The target was a bacterial LIM zinc-binding domain-containing protein, possibly one domain of a longer chain. Its sequence: MADWRLFNQENYLKDQRLKFQSFVIEHESWDHDHCSFCFARISPYDIEVAYCTEDGHHWICPDCYEDFKDQFNWTLIKE

The starting binder was a 123-residue nanobody: QVQLQESGGGLVQAGGSLRLSCTASGRVSSDYVMGWFRQAPGKDREFVAAISGDGTKTDNAGSVKGRFTISRDNAKNTVYLQMNSLKPEDTAVYYCAARDPLRRGSGGEFEYWGQGTQVTVSS

The two are predicted to dock like this:
């Protein structure tokens, strides 16, 4: 069975540069996000530290990062 | 323990529509990721759609994109699959599934499954 996590996101995330960082609530209307692959909740109270694209729009939980990093050719960046 | 019960299956003509429902009981919270899968005779079970706990993220298999819509009503602990423009190849047993989004190391697998409901699309 094909991995359900891959049907929607492959083209958006291929070759992206990622920051490993804490999710910080900057606005009360944006108090969490979800892993782009498995929809795990990313927040200070759930999965707090995860991978995020440089533009801040897409988050990837640690488990999905490890599962897919070779397939997506991600580059980790600092600050 | 988590129990999932599907309903809404049946016989429909090609081009028609059906709405499947799945009601969850037990420890399934509004945080669980919910999904629909299907299995036609002689084929492997395949992914159809998934939805995040708060309903803000959805995903569909390419073969049903634009025709099927997953949604949820957390007040009723119910997830739906609206199936439009049905084709004979959509004929299958449809399964509701649930997973805890915080479960680590699972490879994204769904751990709770319903009994399935038959959808038959006649030409």

Residues were numbered sequentially along each chain, not by an antibody scheme. Nothing was measured; all structures and binding effects were computed.

The site included an aromatic patch (W4, F7, F39), the histidines H32 and H34, the basic R41, and acidic helix residues D63 and D67. The nanobody initially covered the aromatics with V33, F47, A50 and F110, met the histidines with CDR2, and ran CDR3 past the target's A40, I47 and D63.

## Variant 1

D31→Y, P101→Q and L102→W together were predicted to weaken binding. D31 in CDR1 had formed a salt bridge with the target's R41, while in CDR3 P101 lay against its A40 and L102 against its D46 and I47. Lost charge or added bulk could have been responsible, but the variant could not be placed reliably.

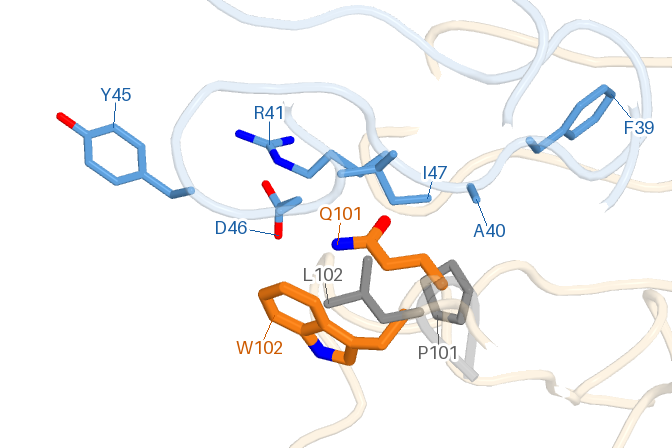
L102→W and P101→Q near target A40, D46 and I47, with old side chains gray, new ones orange and target residues blue. Each close-up shows one of several predicted models, with close polar atoms joined by dashes; a bond that most other predictions lack is treated as absent in the text.

## Variant 2

K57→N, R104→K and G108→D were computed to be strongly unfavorable. K57 in CDR2 had rested on the target's H34 and F39. In CDR3, R104 had paired with target D63 and the G108 backbone had hydrogen-bonded to target W4. No trustworthy arrangement emerged to separate the three effects.

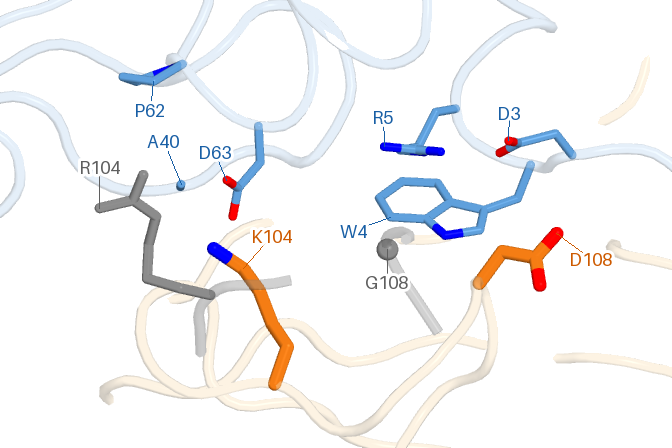
R104→K and G108→D laid onto the earlier pose, near target W4, R5 and D63.

## Variant 3

L102→Y alone was predicted to be tolerated. Tyrosine gave up leucine's contact with target I47, leaned on R41 and D46, and hydrogen-bonded to D46; binder D59 also met target F7. The exchange appeared even, and the starting design was kept.

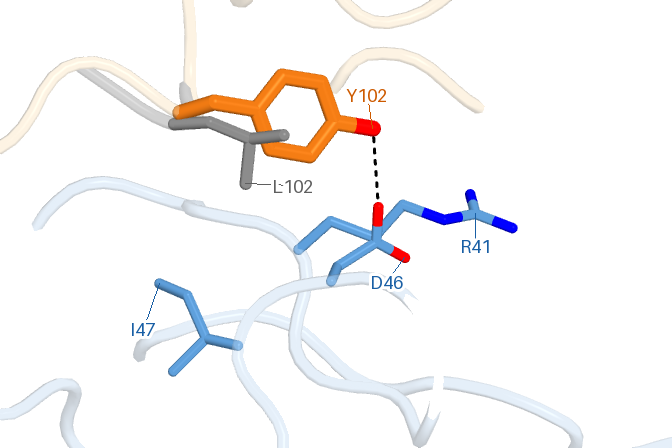
L102→Y beside target R41, D46 and I47.

## Variant 4

T56→K in CDR2 was expected to make little difference. Threonine had only grazed the target's H34, and lysine found no lasting partner, so little was lost or gained.

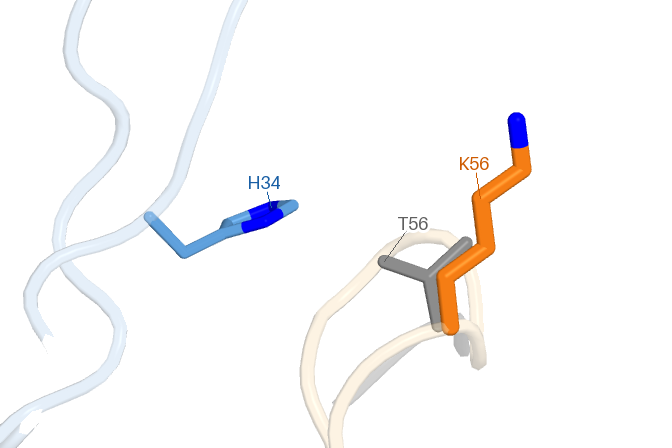
T56→K near target H34.

## Variant 5

D54→G in CDR2 was expected to hurt. The aspartate had hydrogen-bonded to the target's H32, and glycine has no side chain to do so. The modelled complex became uncertain, suggesting that this bond helped position the loop.

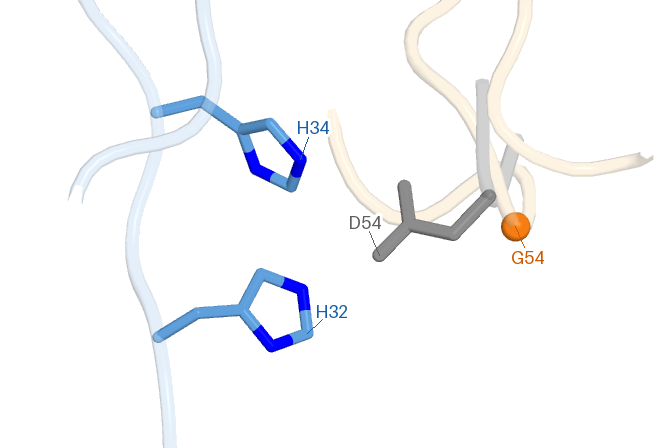
D54→G near target H32 and H34.

## Variant 6

The combination of D59→S, G108→L and F110→H was predicted to be damaging. D59 in CDR2 had hydrogen-bonded to the backbone of target N8, and G108 and F110 in CDR3 had both engaged target W4. Crowding that tryptophan or making its cover more polar may have mattered, though the new contacts could not be established.

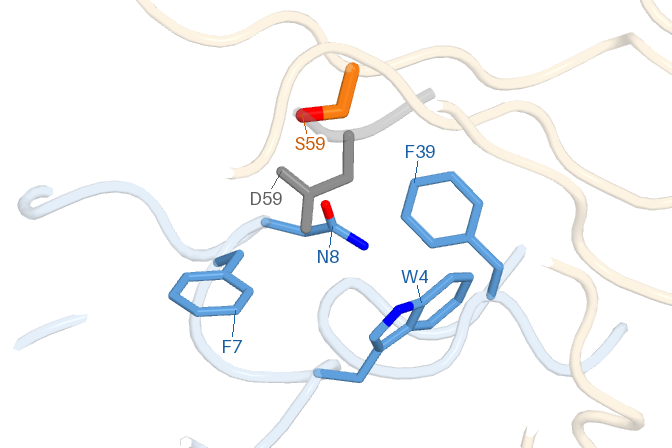
D59→S near target W4, F7, N8 and F39.

## Variant 7

With T56→S, predicted binding was essentially unchanged. Serine brushed target H34 as threonine had, and binder D59 gained contact with target F7. The threonine methyl seemed dispensable, but the substitution was not kept.

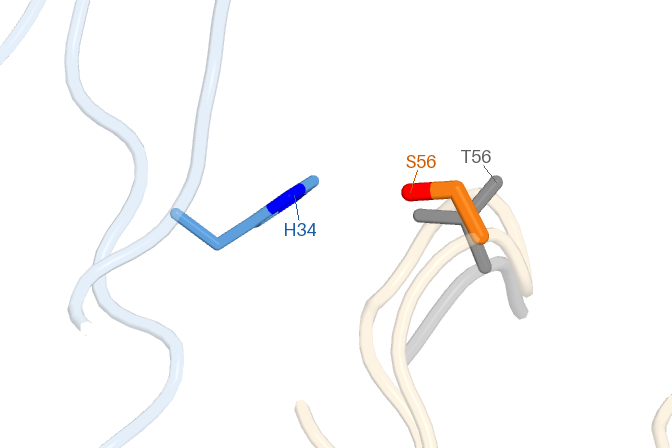
T56→S near target H34.

## Variant 8

D54→S was computed to be unfavorable. As with glycine, the binding arrangement was unresolved. A short, neutral hydroxyl apparently could not replace the carboxylate facing target H32.

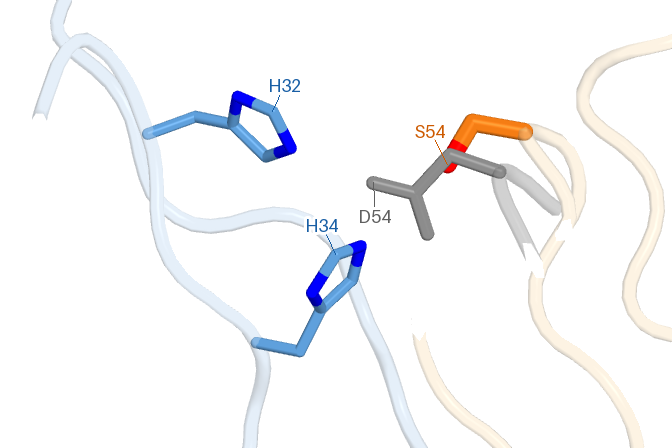
D54→S near target H32 and H34.

## Variant 9

D54→P, K57→N and R99→W were predicted to weaken binding. They replaced the partner of target H32, shortened the side chain lying on target H34 and F39, and enlarged a CDR3 residue that had skimmed target W4 and C38. No dependable structure resulted. Losing D54 might have sufficed, given the single substitutions there.

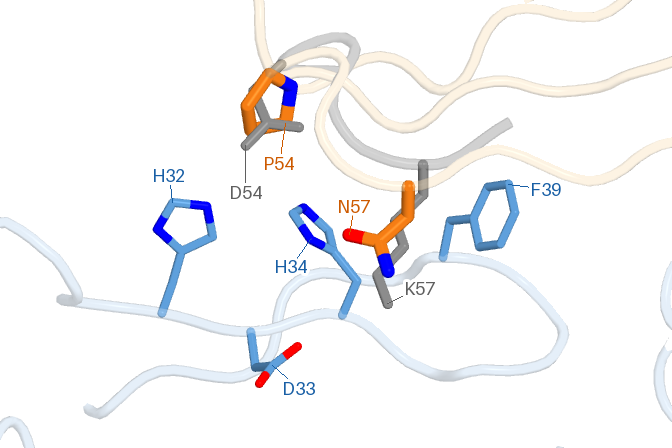
K57→N and D54→P near target H32, H34 and F39.

## Variant 10

T56→D was predicted to strengthen binding. Where threonine had grazed target H34, aspartate hydrogen-bonded to H32. Binder D54 also gained a salt bridge with target R41, and binder K57 reached target S36. Since lysine and serine had changed little, a carboxylate seemed particularly suited to this histidine and arginine region. This became the best design so far.

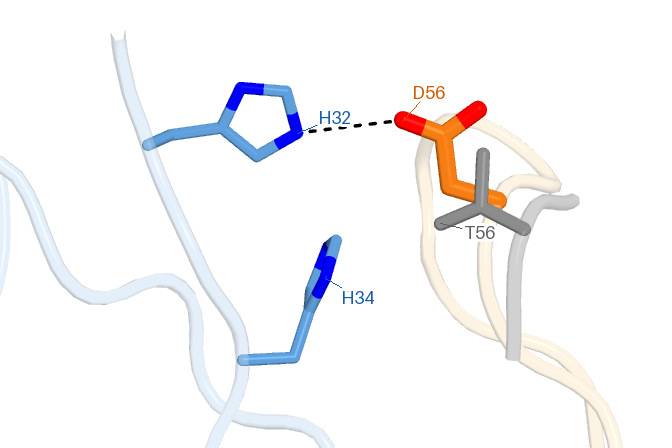
T56→D beside target H32 and H34.

## Variant 11

V33→R, G105→L and G107→Q were expected to hurt badly. V33 in CDR1 had sat on target F39, and the two CDR3 glycines had made backbone hydrogen bonds to target D63 and R5, respectively. A long, charged residue against the aromatic patch was a plausible cause, but the binder's placement was too doubtful to tell.

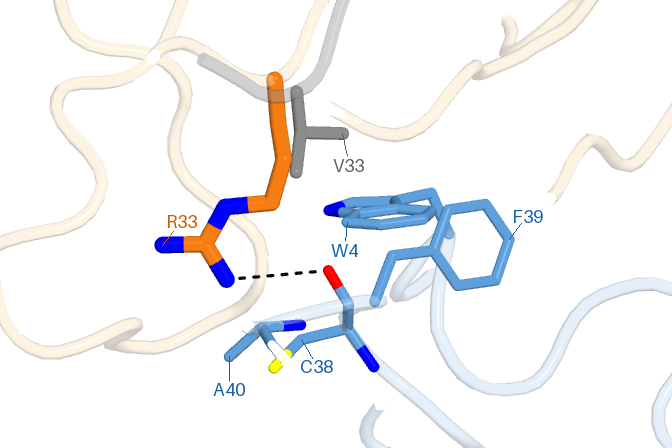
V33→R near target W4, C38, F39 and A40.

## Variant 12

L102→Y, G105→T and G107→N were computed to be favorable. Y102 kept the contact with target I47, traded D46 for A40, and hydrogen-bonded to the R41 backbone. T105 and N107 lost the glycines' backbone bonds and touched the target only lightly. Meanwhile binder V33 and R99 settled against target W4, and binder R104 formed a salt bridge with target D67.

L102→Y alone had been neutral before D56 was introduced, so the gain may have reflected a shift of the whole loop. All three substitutions were carried forward.

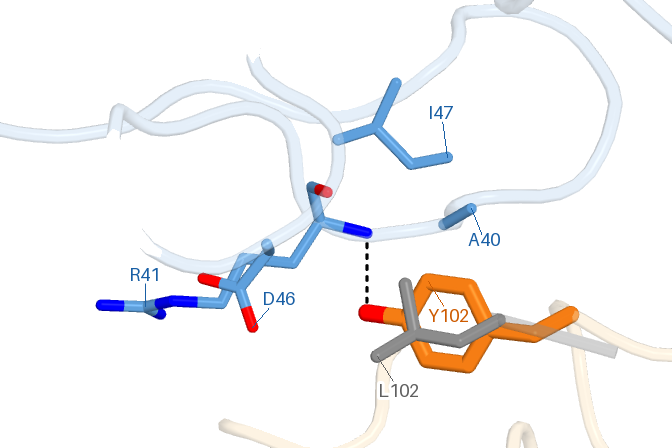
L102→Y beside target A40, R41, D46 and I47.

## Variant 13

R104→Y left predicted binding about the same. Arginine had lain against target D63 and paired with D67; tyrosine lay against both and hydrogen-bonded to D67. A positive charge was apparently not required there. The best design so far retained arginine.

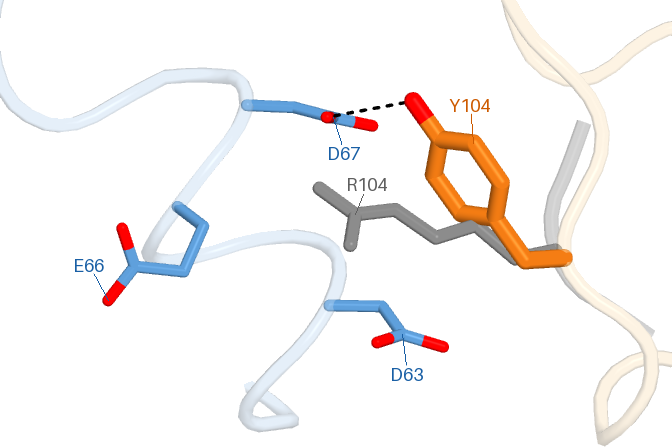
R104→Y beside target D63, E66 and D67.

## Variant 14

Y32→F, Y102→L and N107→G were predicted to be highly damaging. Binder position 32 in CDR1 made no stable contact either way. L102 kept target I47 but lost A40 and the R41 backbone bond, while G107 regained its bond to target R5. Binder V33 and R99 both came away from target W4. These losses could explain the decline, although no substitution was isolated.

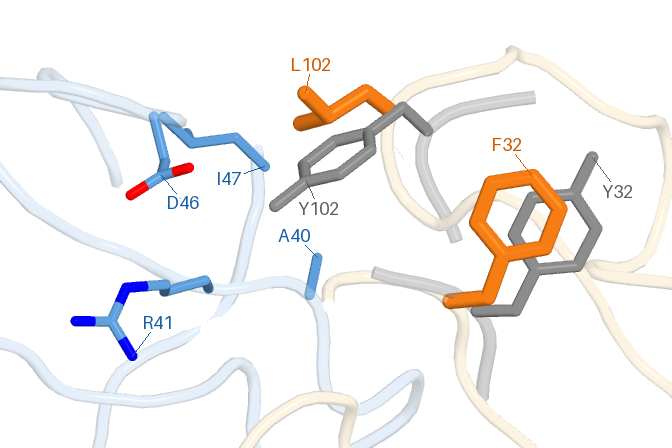
Y102→L and Y32→F, shown with target A40, R41, D46 and I47.

## Variant 15

T58→S, R104→Y and N107→G were predicted to be advantageous. S58 in CDR2 brushed target F39 as threonine had, Y104 again replaced the salt bridge to target D67 with packing and a hydrogen bond, and G107 lightly touched target D3 and R5. Binder S52 lost contact with target F39, and binder D59 lost its bond to target N8. The contacts did not explain the gain, and R104→Y alone had been neutral. This became the best design so far.

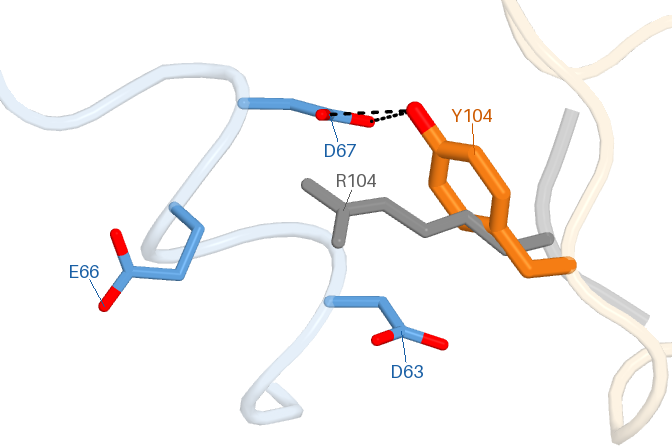
R104→Y with target D63, E66 and D67.

## Variant 16

R99→L, Y104→G and G107→A were expected to hurt. Leucine still rested on target W4, but G104 gave up the contacts with target D63 and D67. A backbone bond to target W4 passed from binder G108 to A107. Losing hold of the acidic helix seemed the likeliest cause.

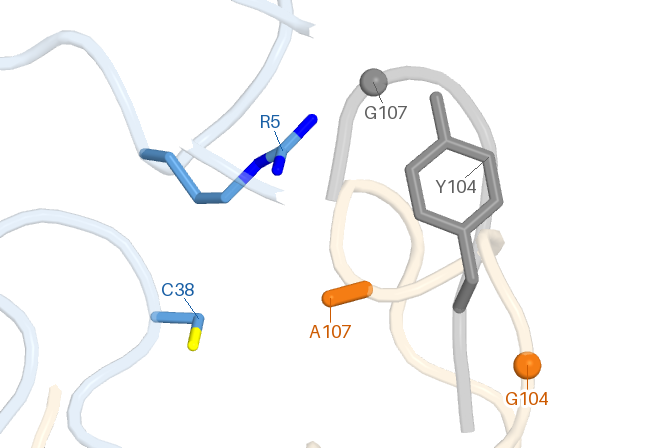
G107→A and Y104→G, with the old binder laid onto the new pose, and target R5 and C38.

## Variant 17

D56→N, K57→Q and S58→E were predicted to weaken binding sharply. They removed the carboxylate bonded to target H32, replaced the lysine spanning target H34, S36 and F39, and put a charge near F39. The complex could not be modelled with confidence, leaving the individual effects unknown.

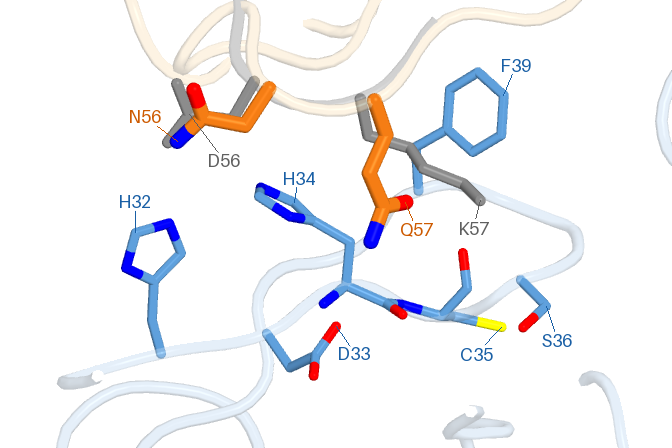
K57→Q and D56→N laid onto the earlier pose, near target H32, H34, S36 and F39.

## The resulting design

Variant 15 was the best overall, carrying T56→D, T58→S, L102→Y, R104→Y and G105→T, with G107 restored. It was predicted to bind far better than the start, with moderate confidence in its interface. Its sequence: QVQLQESGGGLVQAGGSLRLSCTASGRVSSDYVMGWFRQAPGKDREFVAAISGDGDKSDNAGSVKGRFTISRDNAKNTVYLQMNSLKPEDTAVYYCAARDPYRYTSGGEFEYWGQGTQVTVSS

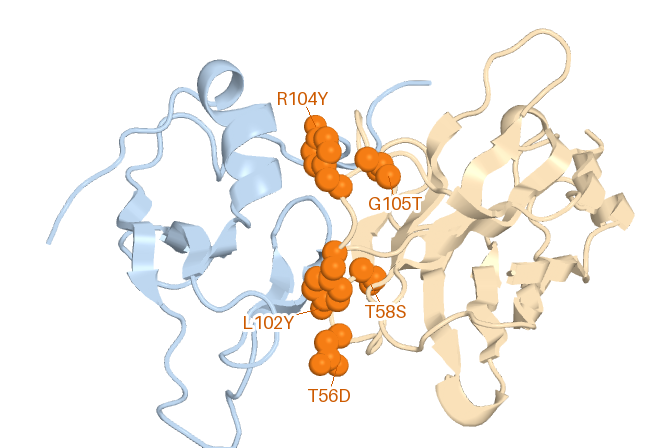
The whole complex, with the target pale blue, the binder pale orange and side chains that differ from the start as orange spheres.

## What the target wants

The predictions most clearly favored carboxylates at binder positions 54 and 56, facing target H32, with D54 also reaching H34 and R41. Binder K57 lay across target H34, S36 and F39, and every variant replacing it fared worse, though always alongside other substitutions.

The target's aromatic patch was covered by the nonpolar V33, F47, A50 and F110, supported by R99 and the G108 backbone. Framework F37, R45 and W113 surrounded target M1. In CDR3, the predictions favored P101 against target A40 and, within the remodelled loop, Y102 against A40, I47 and the R41 backbone. Position 104 suited a large side chain able to hydrogen-bond to target D67, either arginine or tyrosine.

The predictions argued against replacing D54 with a small neutral residue. More tentatively, since the evidence came from combined substitutions, they disfavored a charge at 33, bulk or charge at 108, and glycine at 104.